An arginine juts from a strand of the target, a DUF3575 domain-containing protein from Cytophagia, among several other positively charged side chains. A 78-residue minibinder was modelled against this patch. All structures and effects described here came from computation, with no experimental measurement.

Target sequence: MKTYLLFLVFCLTSVFEIRSQNDTSVTTKRNAVYVELLGNAGLYSFNYERQIARQRNNYFNLRLGAAYLWWREARTPVFVVEPIYLKGGKNHFLELSISATFFSSRKIFAPEANPPKEIRASFMPRIGYRYQSPNKSLLFRFGVMPIILTQGRFLPMITRWYIPMLGLSLGKQF

Starting binder: SFHDYEDAKRKLERALNSAPGSDDAGMDLQDALDDALDAVENGESPDVVREKLEIARRAARKAHFPNKPYVLRILEDI

The binder faced the site with two helices and the loop between them. Each mutant was made from the best design so far, called the reference, and compared with it. Below, residues belong to the binder unless marked as the target's.

## Mutant 1: Asn17Asp, Asp31Glu

Asn17, in helix 1, hydrogen-bonded to target Arg56, while Asp31, in helix 2, formed salt bridges with target Arg30 and Arg54. The way I see it, the pair was a predicted gain for binding, and it became the reference.

Asp17 now made a salt bridge with target Arg56. Glu31 kept target Arg30 but exchanged Arg54 for packing and a hydrogen bond with Thr28. Better charge pairing may have helped, though neither mutation could be credited alone.

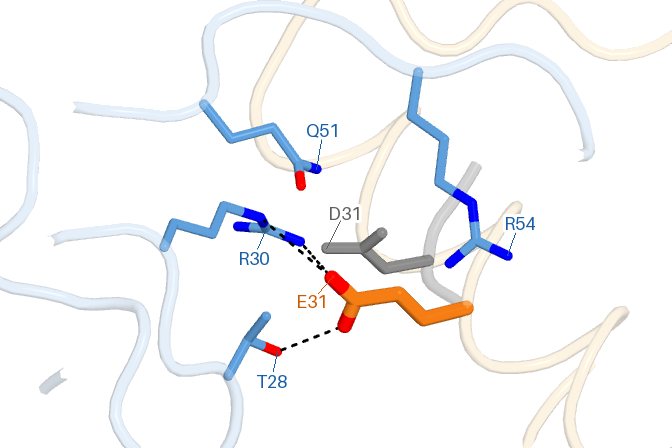
Asp31Glu, old side chain gray and new orange, with target Thr28, Arg30, Gln51 and Arg54 in blue. Each close-up shows one of several predicted models, with close polar atoms joined by dashes; only those that persist from model to model count as bonds in the text.

## Mutant 2: Glu31Lys, Asp34Lys

Glu31 touched target Thr28 and Arg30, and Asp34, a turn further along, paired with target Arg54 and Lys90. As a result of these mutations, much predicted affinity was lost, and the reference stood.

The binder could not be placed reliably. The lysines presumably replaced attraction with repulsion.

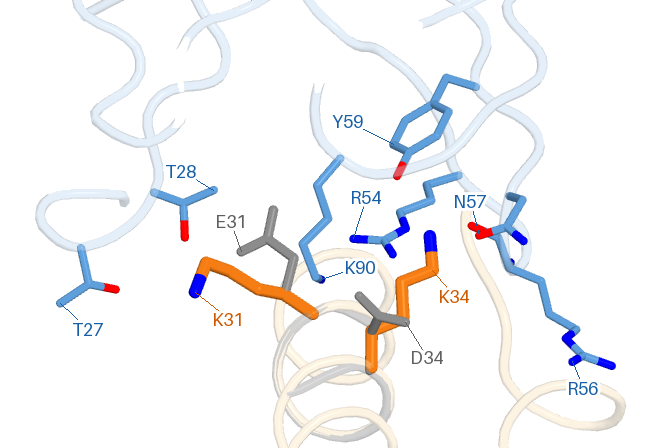
Glu31Lys and Asp34Lys, overlaid on the earlier pose, near target Thr28, Arg54 and Lys90.

## Mutant 3: Ala25Glu

Ala25, early in helix 2, had no lasting contact with the target. Here was the call for Ala25Glu: predicted binding was up, and the mutation was kept.

Glu25 made no steady contact either, and Asp24 lost a salt bridge with target Arg30, so contacts did not explain the gain. Extra negative charge may have attracted the basic site from a distance.

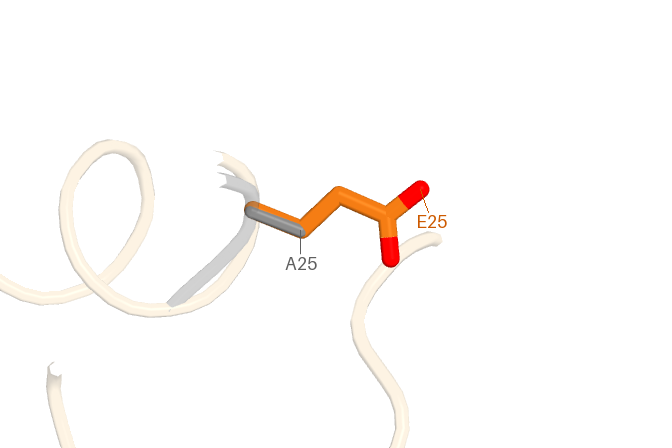
Ala25Glu, with no target residue close enough to draw.

## Mutant 4: Leu16Met, Glu31Asp

Leu16, in helix 1, lay against target Arg56 and hydrogen-bonded through its backbone to target Gln55. Glu31 touched target Thr28 and Arg30. Swapped into the reference, the two changes impaired modelled binding and were dropped.

Met16 kept the packing, while Asp17 took over the backbone bond to target Gln55. Asp31 left target Thr28 and regained Arg54. These exchanges offered no clear cause.

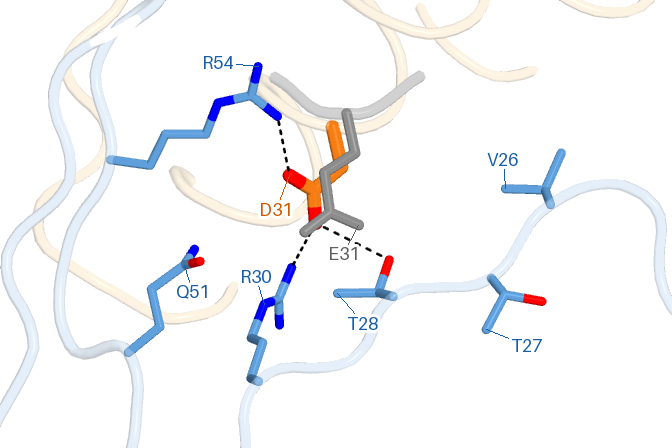
Glu31Asp with target Thr28, Arg30, Gln51 and Arg54.

## Mutant 5: Arg14Glu, Leu16Met

Arg14, in helix 1, had no regular partner on the target, and Leu16 touched target Gln55 and Arg56. With both mutations, the binder ranked above the reference in predicted binding and replaced it.

Met16 preserved the leucine's contacts, and Glu14 stayed clear of the target. Asp17 gained a backbone bond to target Gln55, and Asp24 recovered target Arg30. The charge reversal plausibly suited the basic site, but its share was not isolated.

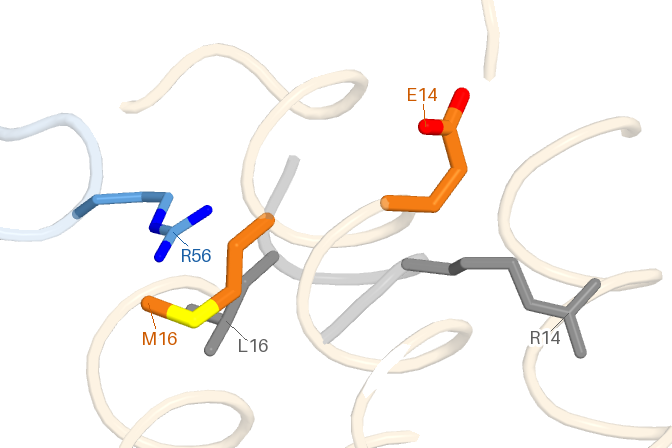
Leu16Met and Arg14Glu with target Arg56.

## Mutant 6: Ala19Asn, Gly21Ile

Both loop residues bonded through their backbones, Ala19 to target Gln55 and Gly21 to the backbone of target Arg54. Note on this pair: it sharply weakened predicted affinity and was discarded.

No dependable binding mode emerged. Backbone bonds require a close approach, which larger side chains may have obstructed.

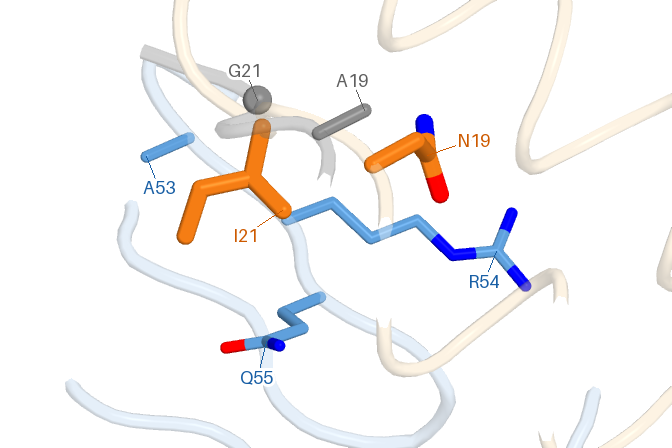
Gly21Ile and Ala19Asn with target Ala53, Arg54 and Gln55.

## Mutant 7: Glu13Met, Pro20Leu, Glu31Leu

Glu13, in helix 1, packed and paired with target Arg56. Pro20, in the loop, grazed target Gln55, and Glu31 paired with target Arg30. As I see it, the trio was a large predicted loss for binding, so the reference remained.

The binder's position became uncertain. Removing acids that served two arginines probably hurt, and losing proline may have loosened the loop.

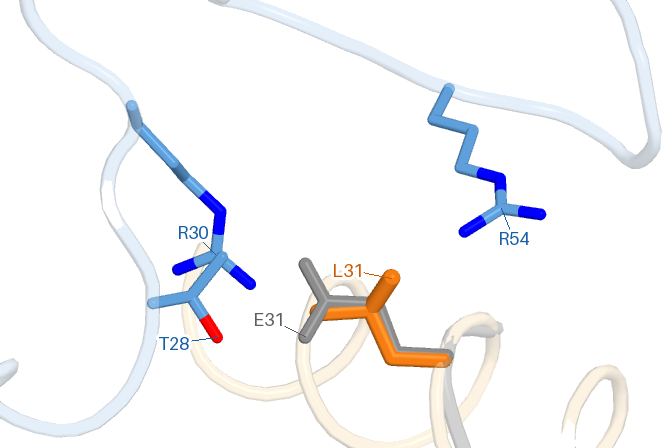
Glu31Leu, overlaid on the earlier pose, with target Thr28, Arg30 and Arg54.

## Mutant 8: Met16Trp, Gly21Val

Met16 touched target Gln55 and Arg56, and Gly21 bonded to the backbone of target Arg54. As a result of the two mutations, expected affinity fell steeply, and neither was kept.

Again no trustworthy pose appeared. A branched residue at position 21 may have distorted the loop, though the bulky tryptophan could also have been responsible.

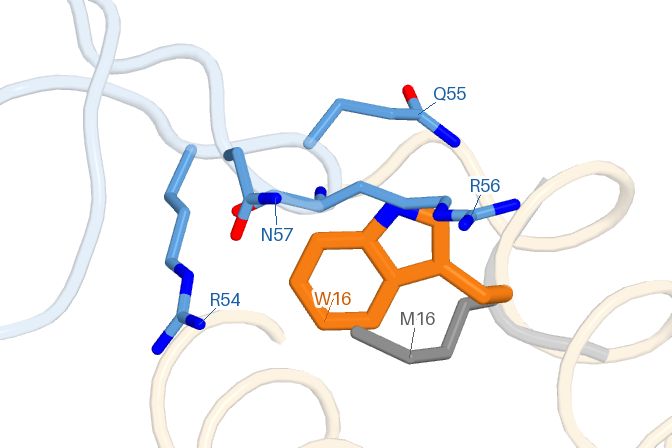
Met16Trp, overlaid on the earlier pose, with target Arg54, Gln55, Arg56 and Asn57.

## Mutant 9: Glu31Asp

Glu31 formed a salt bridge with target Arg30. The call for Glu31Asp on its own: computed binding was down, and glutamate stayed.

Asp31 reached both target Arg30 and Arg54, and the Met27 backbone bonded to target Arg30. However, Glu13 lost its salt bridge with target Arg56, and Asp24 its bridge with target Arg30. In this background, those losses may have outweighed the local gains.

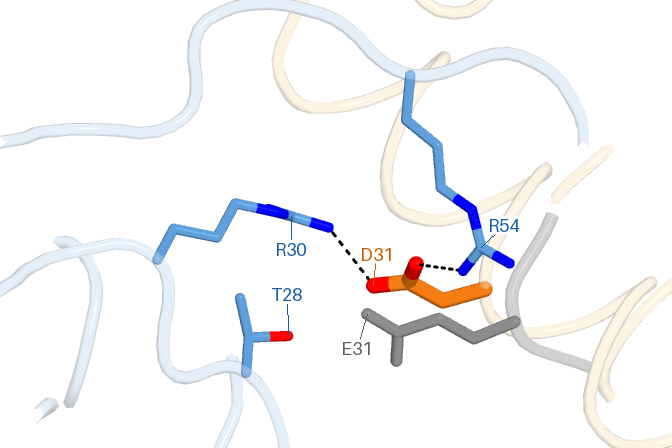
Glu31Asp with target Thr28, Arg30 and Arg54.

## Mutant 10: Met16Leu, Ala19Glu

Met16 rested on target Arg56, and both it and Ala19 made backbone bonds to target Gln55. Introduced into the reference, these changes severely impaired predicted binding and were set aside.

The model found no convincing placement. Leucine had been accommodated earlier, so suspicion fell on Glu19, which may have been too large despite its complementary charge.

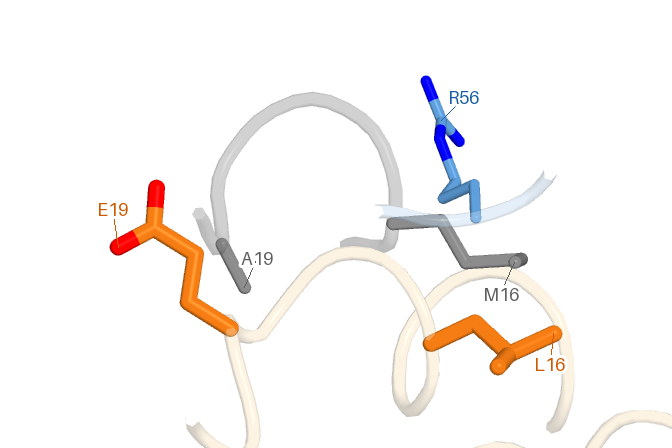
Met16Leu and Ala19Glu with target Arg56.

## Mutant 11: Asp23Gly

Asp23, at the end of the loop, had no persistent target contact. With Asp23Gly, the binder ranked far below the reference in predicted binding and was not adopted.

Gly23 gained a backbone-to-backbone hydrogen bond with target Ile52, while Gln30 stopped packing against target Gln55. The contacts hardly explained so large a drop. Lost charge or added flexibility may have mattered in this version of the loop.

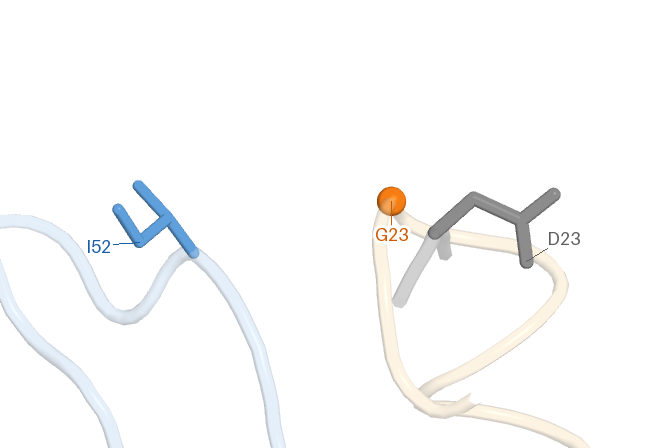
Asp23Gly with target Ile52.

## Mutant 12: Asp17His

Asp17 paired with target Arg56 and bonded through its backbone to target Gln55. Note on Asp17His: it greatly weakened modelled affinity, leaving the reference unchanged.

No reliable complex was obtained. Since neutral asparagine had been accommodated here, the ring's bulk probably mattered in addition to the missing charge.

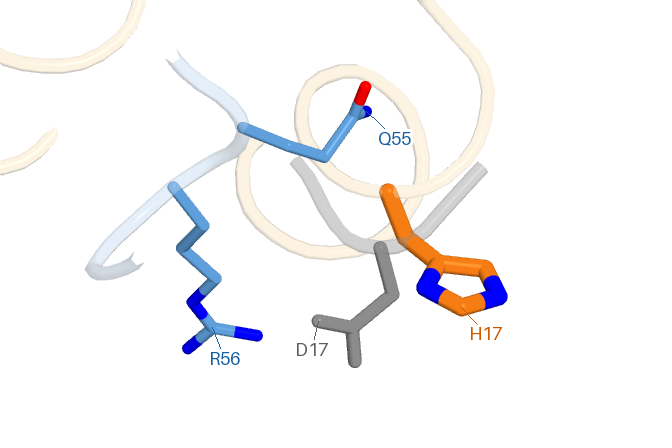
Asp17His with target Gln55 and Arg56.

## Mutant 13: Ser22Ile, Asp23Gly, Glu31Asp

In the loop, Ser22 brushed target Ile52 and Ala53, and Asp23 had no steady partner. Glu31 paired with target Arg30. To my eye, the combination was a predicted gain for binding, and it became the reference.

Ile22 still made only light contact. Gly23 bonded to the backbone of target Ile52, and Gly21 gained a backbone bond to target Gln55 as Asp17 lost one. Asp31 engaged target Thr28, Arg30 and Arg54.

Two of these mutations had each lowered predicted binding alone, so context evidently mattered. Isoleucine favors extended backbones and may have steadied the more flexible loop along the target strand.

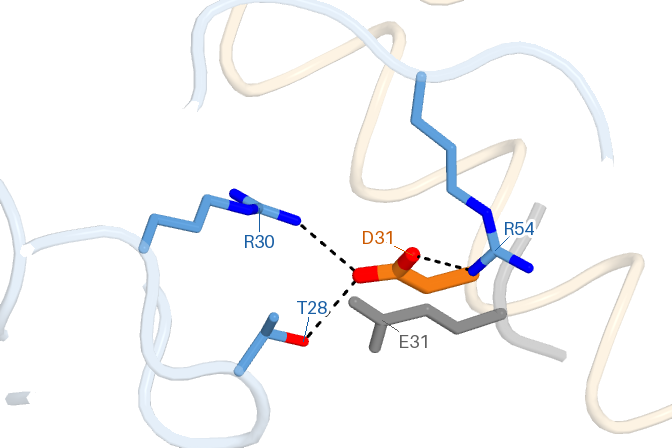
Glu31Asp with target Thr28, Arg30 and Arg54.

## Mutant 14: Ala8Leu, Asp17Glu, Asp24Phe

Ala8, in helix 1, had no stable target contact. Asp17 paired with target Arg56, and Asp24, in helix 2, with target Arg30 and Arg50. As a result of these mutations, predicted affinity dropped heavily, and the reference stood.

Leu8 remained out of contact, while Glu17 kept the salt bridge and added a backbone bond to target Gln55. Phe24 merely leaned on target Arg50, and Gly23 lost its bond to target Ile52. Removing the acid at position 24 was the likeliest cause, though it was not tested alone.

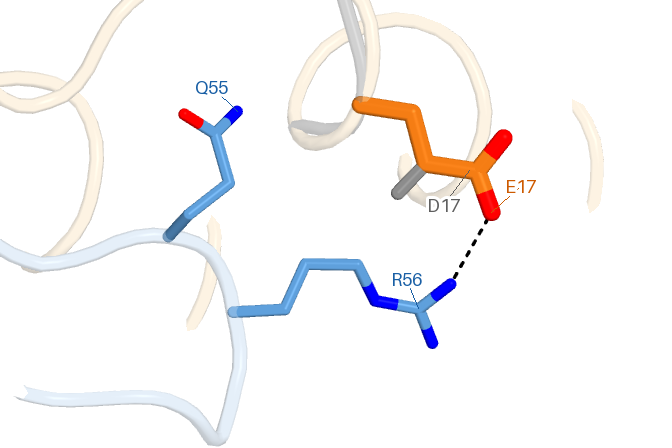
Asp17Glu with target Gln55 and Arg56.

## Mutant 15: Gln30Met

Gln30, in helix 2, packed against target Arg54 and Gln55 and hydrogen-bonded to the backbone of target Arg56. Here was the call for Gln30Met: expected binding was down, so glutamine was retained.

Met30 kept the packing but lacked the amide for the hydrogen bond, which probably accounted for the loss.

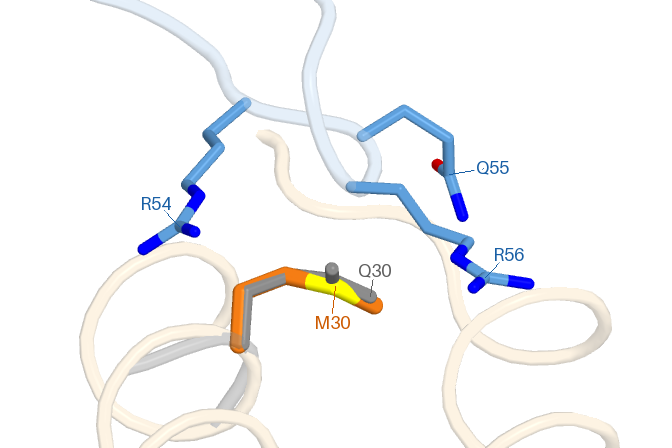
Gln30Met with target Arg54, Gln55 and Arg56.

## Mutant 16: Ile22Leu, Asp38Trp

Ile22 skimmed target Ile52 and Ala53, and Asp38, in helix 2, paired with target Lys90. Swapped into the reference, the changes did not appreciably alter predicted binding and were not carried forward.

Leu22 made the same light contacts, and Trp38 lay against target Lys90. Packing along the lysine may have compensated for the lost salt bridge.

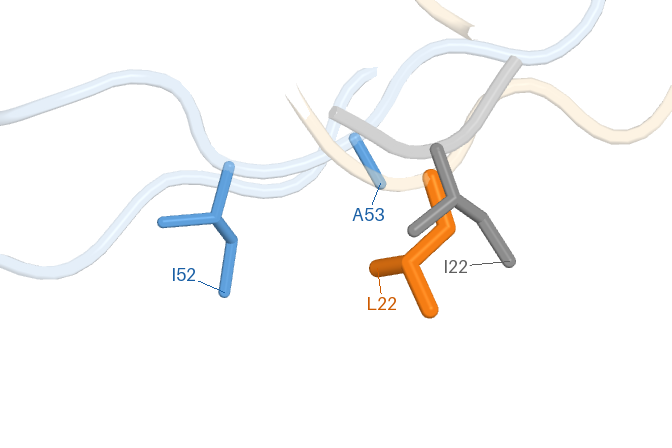
Ile22Leu with target Ile52 and Ala53.

## Mutant 17: Ala19Leu, Asp31Trp

Ala19 made its backbone bond to target Gln55, and Asp31 engaged target Thr28, Arg30 and Arg54. With these mutations, the binder fell far below the reference in computed binding and was rejected.

Its pose could not be established. Either crowding in the loop or the loss of an acid between two arginines could have sufficed.

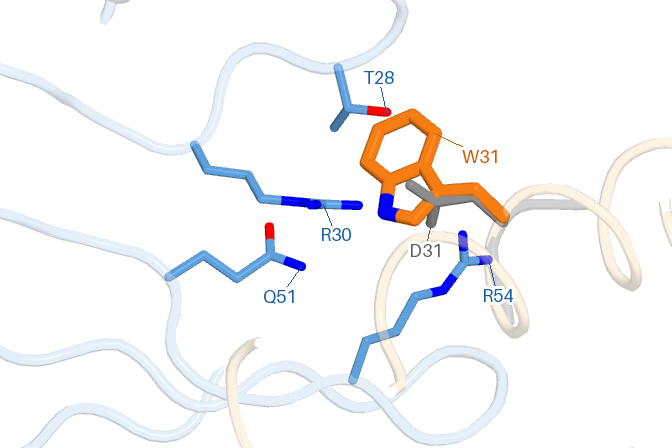
Asp31Trp, overlaid on the earlier pose, with target Thr28, Arg30, Gln51 and Arg54.

## Mutant 18: Ser1Asp, Asp28Asn

Ser1, at the N-terminus, had no steady target contact, and Asp28, in helix 2, paired with target Arg30. Note on this pair: it left predicted affinity about as it was, and the reference stayed.

Asp1 found no partner. Asn28 hydrogen-bonded to target Arg30, and Asp24 lost its bridge to that arginine. The hydrogen bond and unchanged net charge may have cushioned the loss.

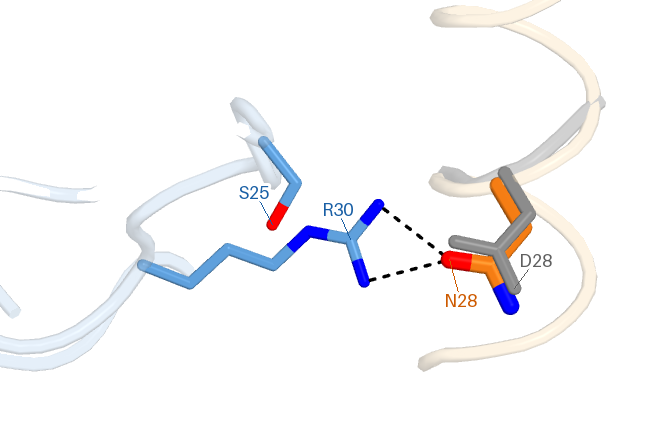
Asp28Asn with target Ser25 and Arg30.

## The resulting binder

Mutant 13 was the best overall, with a confidently modelled interface and far better predicted binding than the start. It carried Arg14Glu, Leu16Met, Asn17Asp, Ser22Ile, Asp23Gly and Ala25Glu, with position 31 back at aspartate.

Final sequence: SFHDYEDAKRKLEEAMDSAPGIGDEGMDLQDALDDALDAVENGESPDVVREKLEIARRAARKAHFPNKPYVLRILEDI

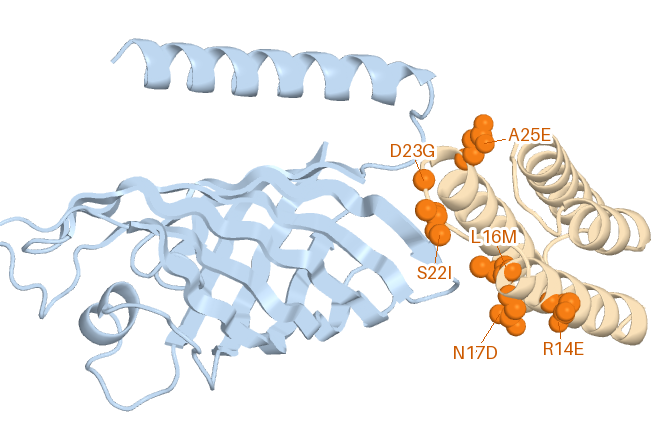
The final complex, target pale blue and binder pale orange, with side chains that differ from the start as orange spheres.

## What this target wants

The predictions favored an acidic binder: Glu13 and Asp17 for target Arg56, Asp24 for target Arg30 and Arg50, Asp31 for target Arg30 and Arg54, and Asp34 for target Arg54 and Lys90. The preferred acid at position 31 depended on context, while positions 28 and 38 appeared more forgiving. Added negative charge outside the contacts also seemed useful.

Among these charges, Met16 packed against target Arg56, Met27 covered target Arg30 and Gln51 through Ala53, and position 30 favored glutamine's hydrogen-bonding amide. The loop bound through its backbone, with small Ala19 and Gly21, and with Gly23 favored only alongside a hydrophobic residue at 22 and Asp31.

The predictions argued against lysines facing the basic patch, hydrophobic replacements at 24 or 31, histidine at 17, and larger side chains at 19 or 21, although most of these were tested only in combination.